The target is methylmalonyl-CoA epimerase from a Latescibacteria bacterium, an enzyme that interconverts the two epimers of methylmalonyl-CoA. Its binding site spans helices, strands and loops, with nonpolar patches set among charged side chains.

Target sequence: MNRRLEAIDHIGVAVPNLEEAKKIFCGALGIPCVEEKTVPERGVKIAFLSTGNTTIELLEGIGENSPVSKFVSQRGPGVHHLCFEVADIASTLSELGESGVQLVDTVARTGAEGKPVAFLHPKSTAGVLVELIEK

The starting design was a 76-residue minibinder: MEKEEYLKELDEYAKYLEENKDKLSLDEKFKVFGDFTDLIFKFDDEHDDVEKFQYYADKLKELAEKAGIDISGMHF

Co-folded model of the target and the binder:
Amino acid sequence: MNRRLEAIDHIGVAVPNLEEAKKIFCGALGIPCVEEKTVPERGVKIAFLSTGNTTIELLEGIGENSPVSKFVSQRGPGVHHLCFEVADIASTLSELGESGVQLVDTVARTGAEGKPVAFLHPKSTAGVLVELIEK
Amino acid sequence: MEKEEYLKELDEYAKYLEENKDKLSLDEKFKVFGDFTDLIFKFDDEHDDVEKFQYYADKLKELAEKAGIDISGMHF
Repeated sequence: MNRRLEAIDHIGVAVPNLEEAKKIFCGALGIPCVEEKTVPERGVKIAFLSTGNTTIELLEGIGENSPVSKFVSQRGPGVHHLCFEVADIASTLSELGESGVQLVDTVARTGAEGKPVAFLHPKSTAGVLVELIEK
Repeated sequence: MEKEEYLKELDEYAKYLEENKDKLSLDEKFKVFGDFTDLIFKFDDEHDDVEKFQYYADKLKELAEKAGIDISGMHF
């Protein structure tokens, strides 16, 4: 049986302060930070940490109303979302819908890296925000 | 809140954003789009109407794109 979801592309971790989080993750835990960027249209600063086989994205919200800032204020810091690679996002979304998984995106949209992405509805995934990416 | 009341408020948010998104600062956009998102998901939690949920989710995404912001992940 072929998998619907492939590898974990990344794990997003919402933090109140990116530099303080980097002291632990990059310093104490030794996970190299390989890139940082600010994405104004998402209201977020991102540090990309490579574990070799996946990426941890440390996310700090810019402005109190940005998506990550809202997450931290309402739920506290922690794992914000899981993103899984898929071979064919259109067919995967169709199959998930037919299996009773509710979708936020029934049609993929262009993600921050220019790749097709889609979000599942958290109520179908135990309250965990799940993103799919076609690589 | 009653279903009809939710739908009226959702329509008012959509109209407001359609008319005003170009007049809002970035933080104001996140505030209003965030409130709209919260209402859409609260409606879905209370009334479980997939068709209406998808209609407003699509409207939200269209308006966010036109406003130059990405509100992905705001629903948790």

Every structure and binding outcome described here was computed, not measured. Each mutant was built on and compared with the parent sequence, meaning the best design up to that point.

The binder's second helix ran from the target's N65 and K70 to H121 and K123. Its third helix lay beside target V104, and its C-terminal tail reached target H80 and F119.

## F30L

F30, in the binder's second helix, rested against target R42, G43, N65, S66 and P67. With leucine there, predicted affinity was much lower, and the complex could not be modelled with confidence. Leucine is also hydrophobic, so the ring's broad, flat shape was probably what suited this surface.

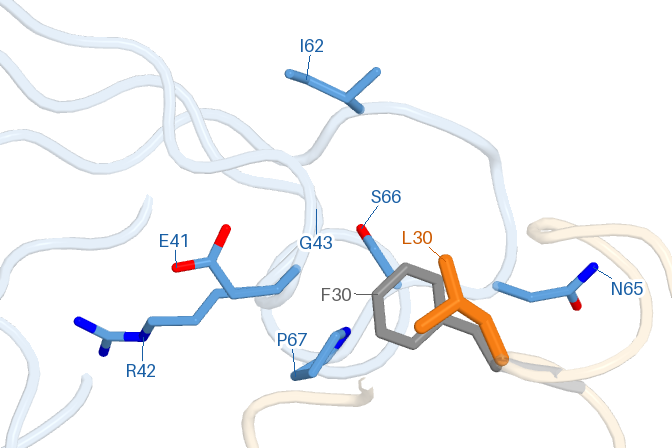
F30L overlaid on the parent's pose near target R42, N65 and P67, with the old side chain gray, the new one orange and target residues blue. Only one of the repeated predictions is pictured each time, with dashes for its possible hydrogen bonds; the text counts only contacts that most of the models share.

## V50S

V50, in the binder's third helix, only grazed target Q102. Predicted affinity was lower for the mutant. Serine made no lasting contact, and although binder D70 gained a salt bridge to target R42, binder F41, H75 and F76 each lost an interaction. Valine may have helped hold the binder's own side chains in place.

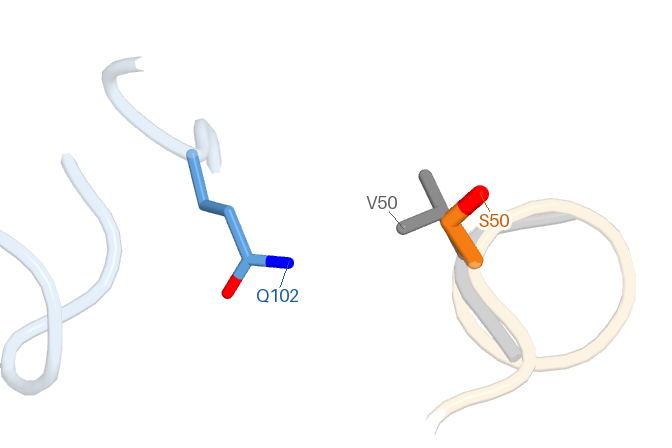
V50S beside target Q102.

## D45Y/Y55K

Neither D45 in the binder's second helix nor Y55 in its third touched the target consistently. Together the mutations gave higher predicted affinity, and this mutant became the parent sequence. Y45 lay against target H121 and K123, K55 stayed off the interface, and binder D70 formed a salt bridge with target R42. A ring covering histidine and the lysine's hydrocarbon stem is a plausible benefit, but neither mutation was tested alone.

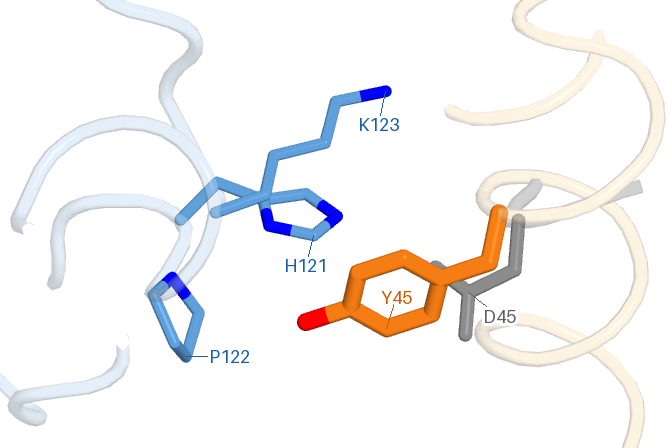
D45Y with target H121, P122 and K123.

## G73L

G73, in the binder's tail, hydrogen-bonded to target H80 through its backbone. Leucine raised predicted affinity and was carried forward. It kept that bond and added side-chain contact with target P67 and H80, while binder H75 lost touch with target P122. It likely filled space that glycine had left empty.

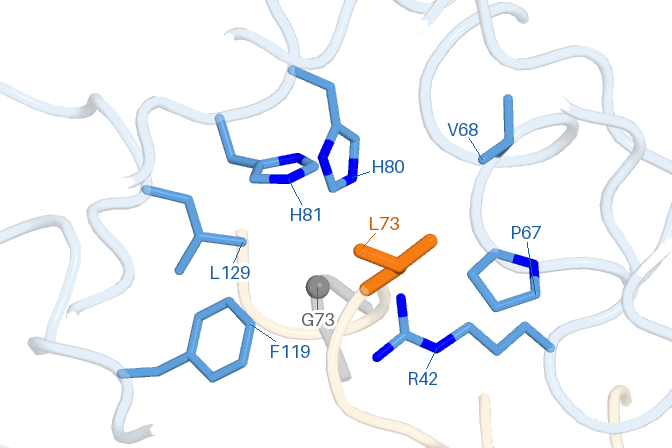
G73L among target P67, H80, H81 and F119.

## D44S/Y45D

Binder D44 hydrogen-bonded to target Q102 and H121 and formed a salt bridge with K123, while binder Y45 covered H121 and K123. Replacing both left predicted affinity far lower. S44 retained a hydrogen bond to H121 and made a backbone one to K123, which the restored D45 only brushed. Losing the salt bridge and the ring together probably weakened this end of the interface, though their shares are unknown.

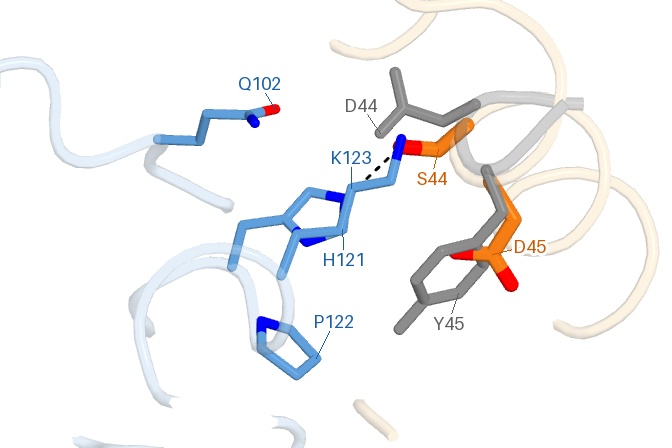
D44S/Y45D near target Q102, H121 and K123.

## F30G/K61H

Binder F30 spanned target E41 to G43 and N65 to P67. K61, in the binder's third helix, hydrogen-bonded to the target's V104 backbone and paired with D105. The double mutant had much lower predicted affinity. G30 made only faint contact with N65, whereas H61 hydrogen-bonded to target D105 and R109. Given the F30L result, the missing ring was the likelier cause, although the histidine may have contributed.

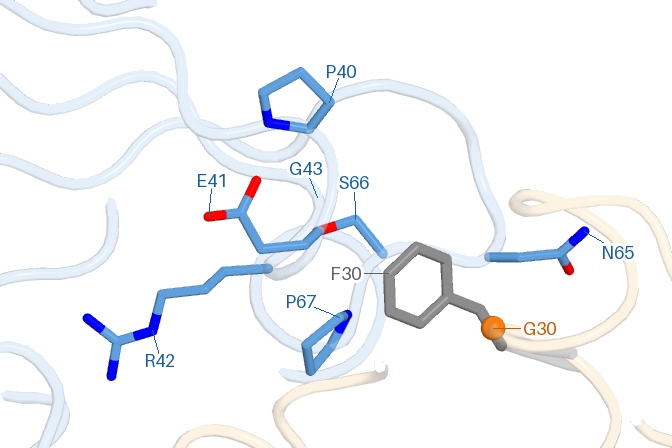
F30G with target E41 to G43 and N65 to P67.

## K61G

This mutation removed the binder lysine that engaged target D105 and the V104 backbone. Predicted affinity was essentially unchanged, and the parent sequence was retained. Glycine had no steady contact with the target, so those bonds apparently added little. Exposed polar pairs often gain little over their interactions with water.

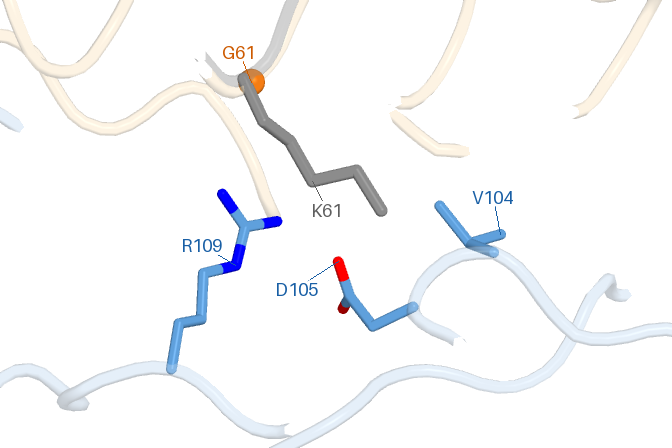
K61G near target V104, D105 and R109.

## F53H

F53, in the binder's third helix, sat against target V104 and H121. Histidine lowered predicted affinity. It only skimmed target Q102 and H121, and binder F41 slipped from target V104 toward P122. The smaller, more polar ring seemed a poorer cover for the nonpolar valine.

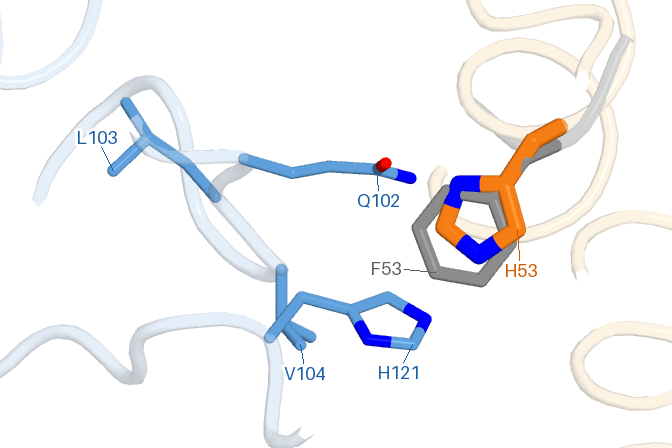
F53H beside target Q102, V104 and H121.

## K31E

K31, in the binder's second helix, leaned on target N65. Reversing its charge gave lower predicted affinity. Glutamate still touched N65, so the contacts did not explain the loss.

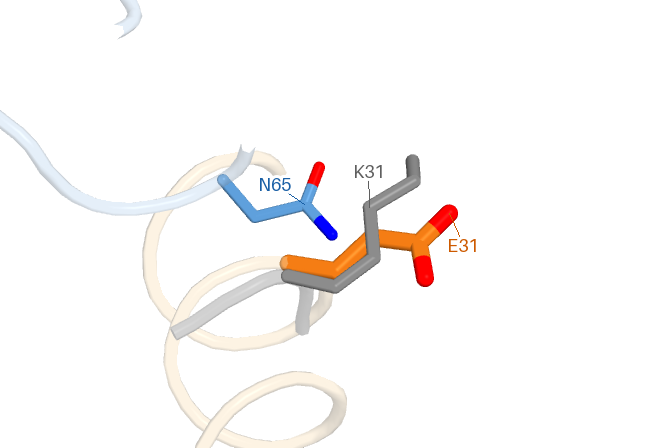
K31E next to target N65.

## F53L

Here leucine replaced the binder phenylalanine that met target V104 and H121. Predicted affinity fell sharply. L53 made only glancing contact with target Q102, L103 and H121, and no longer reached V104. Since even the polar histidine had fared better, a flat ring seemed to matter here beyond hydrophobicity.

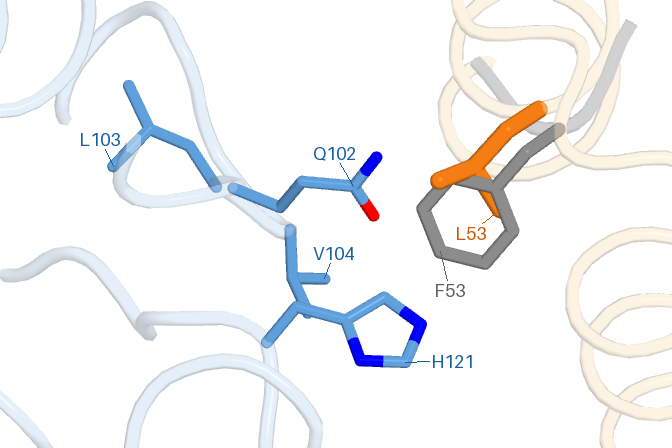
F53L with target Q102, L103, V104 and H121.

## M74A

M74, in the binder's tail, touched target P67. Alanine left predicted affinity about where it was, and the mutation was not kept. A74 still reached P67, while binder D70 gained a salt bridge to target R109 and lost its packing against E41. Most of the methionine side chain appeared dispensable.

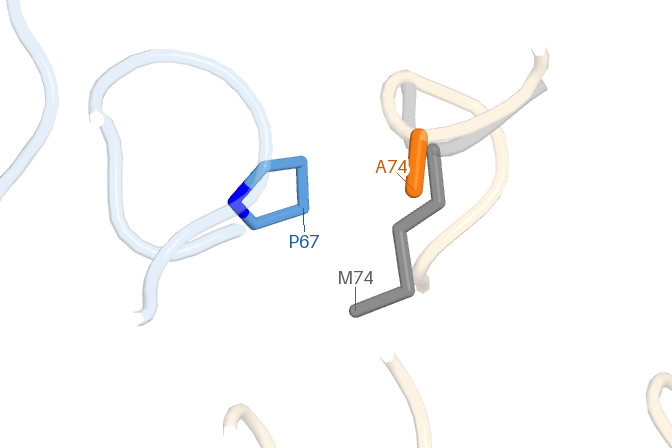
M74A against target P67.

## F53Y

This mutation added a hydroxyl to the binder ring that contacted target V104 and H121. The result was lower predicted affinity. Y53 lay against target Q102 and H121 instead, binder F41 lost V104, and binder Q54 lost its hydrogen bond to the V104 backbone. Accommodating the hydroxyl may have displaced the ring. Every substitution at position 53 gave up the valine contact.

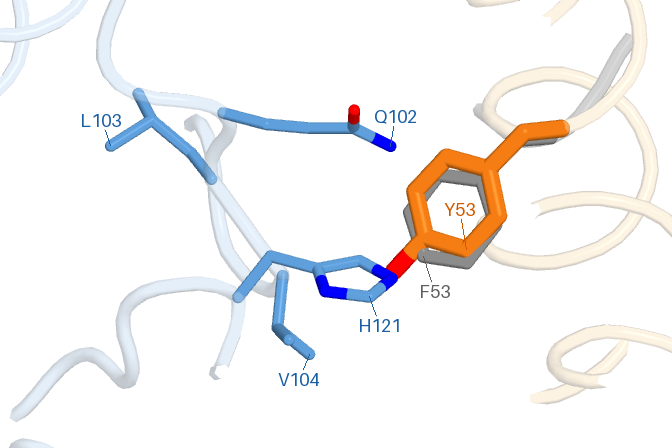
F53Y near target Q102, V104 and H121.

## F41H

F41, in the binder's second helix, shared target V104 and H121 with binder F53. Predicted affinity was lower with histidine, which held no stable target contact. Binder F76 moved onto V104, and binder D44 lost its hydrogen bond to target Q102. The patch probably needed a larger, less polar ring.

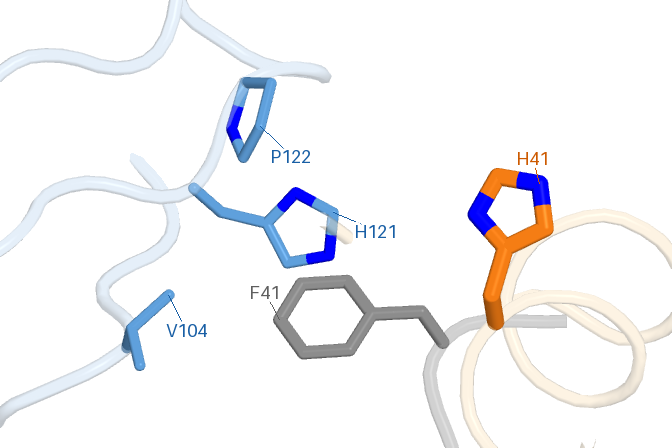
F41H with target V104, H121 and P122.

## L73H

Binder L73 nestled against target P67 and H80, with a backbone hydrogen bond to the latter. The mutant's predicted affinity was far lower. H73 hydrogen-bonded to target R42 and touched H80, H81 and F119, but the P67 contact and backbone bond were gone, as was binder H75's contact with target L129. The polar ring likely pulled the tail out of a seat that suited leucine.

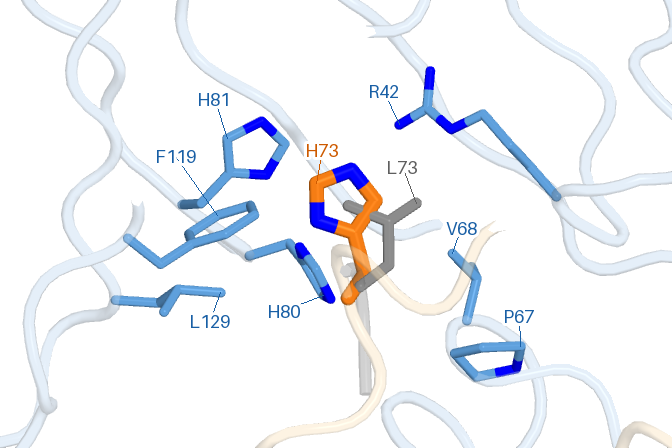
L73H among target R42, P67, H80, H81 and F119.

## K31Y

Tyrosine replaced the binder lysine beside target N65. Predicted affinity dropped steeply. The binder shifted its pose, with Y31 now against target L129 and binder H75 no longer touching that residue. The bulky ring may have fitted poorly at N65 and favored a different placement.

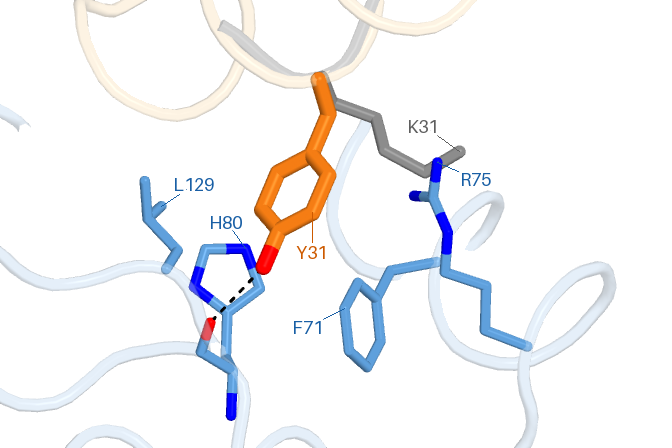
K31Y near target F71, R75, H80 and L129, with the parent binder overlaid on the new pose.

## D70G

D70, in the binder's tail, lay against target E41 and R42, with a backbone hydrogen bond to the first and a salt bridge to the second. Glycine brought lower predicted affinity. Only the backbone bond survived, suggesting that the side chain helped anchor the tail, which glycine may also have made more flexible.

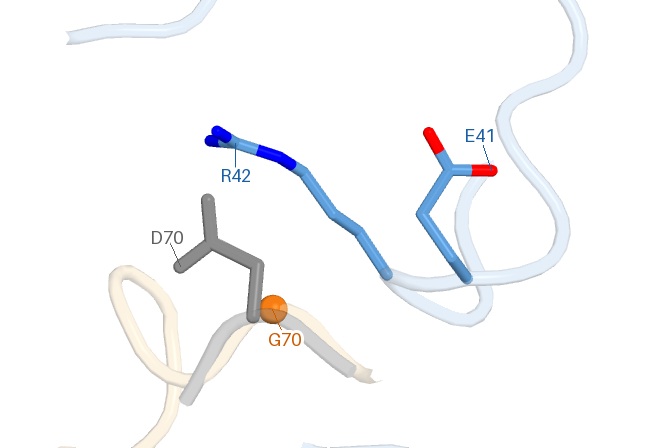
D70G beside target E41 and R42.

## F41M

Methionine took the place of the binder ring on target V104 and H121. This mutant was lower in predicted affinity than the parent sequence. M41 kept H121 but not V104, which binder F76 contacted instead. As with histidine, the replacement apparently could not span both residues.

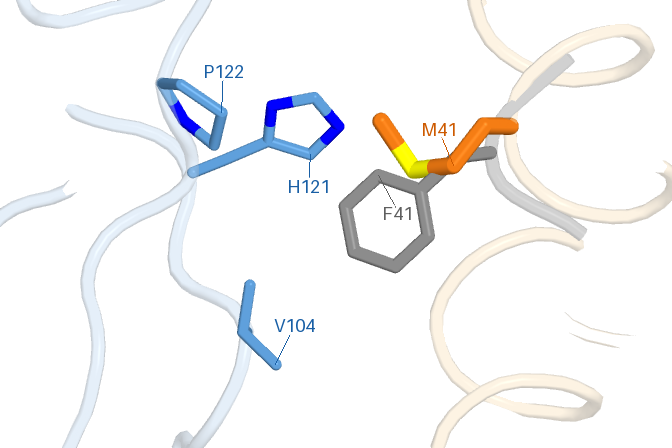
F41M near target V104, H121 and P122.

## H75Y

H75, in the binder's tail, touched target V104, F119 and L129. Tyrosine gave higher predicted affinity and was kept. Y75 met the same residues, while binder F76 gained contact with target H80 and L129 and gave up a backbone hydrogen bond to target R75. The larger ring probably covered this hydrophobic patch more fully.

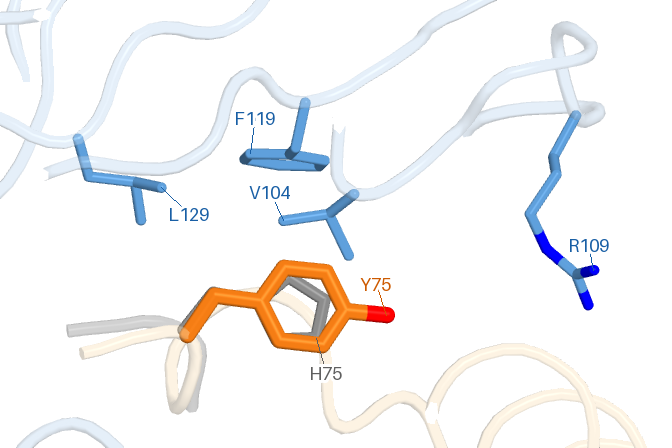
H75Y with target V104, R109, F119 and L129.

## What the target wants

The best design carried D45Y/Y55K/G73L/H75Y. Its interface was modelled with confidence, and its predicted affinity was much higher than that of the starting design.

Final sequence: MEKEEYLKELDEYAKYLEENKDKLSLDEKFKVFGDFTDLIFKFDYEHDDVEKFQKYADKLKELAEKAGIDISLMYF

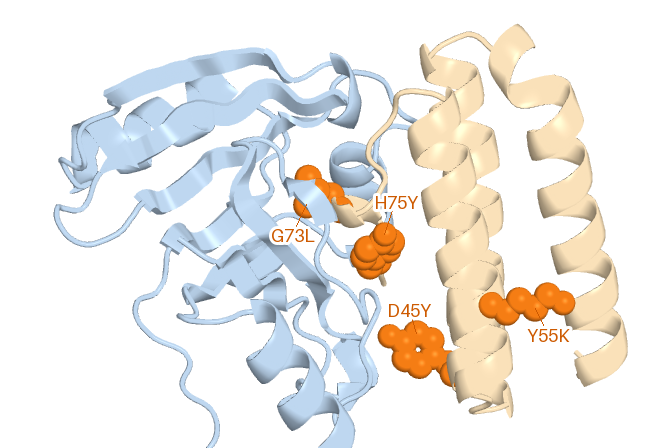
The final complex, with the target pale blue, the binder pale orange and the mutated side chains as orange spheres.

The predictions favor phenylalanine at three binder positions: 30, across the target surface from E41 to G43 and N65 to P67, and 41 and 53, together over target V104 and H121. Every replacement tried at these positions lowered predicted affinity, even hydrophobic ones.

In the binder's tail, they favor leucine at 73 beside target H80, tyrosine at 75 over target V104, F119 and L129, and aspartate at 70 facing target R42. Near target H121 and K123, they favor binder D44 with Y45, although the evidence came only from double mutants.

Binder positions 61 and 74 tolerated much smaller side chains. The predictions argue against histidine at binder position 73, glutamate or tyrosine in place of K31, and serine in place of V50, a residue that mattered despite hardly meeting the target.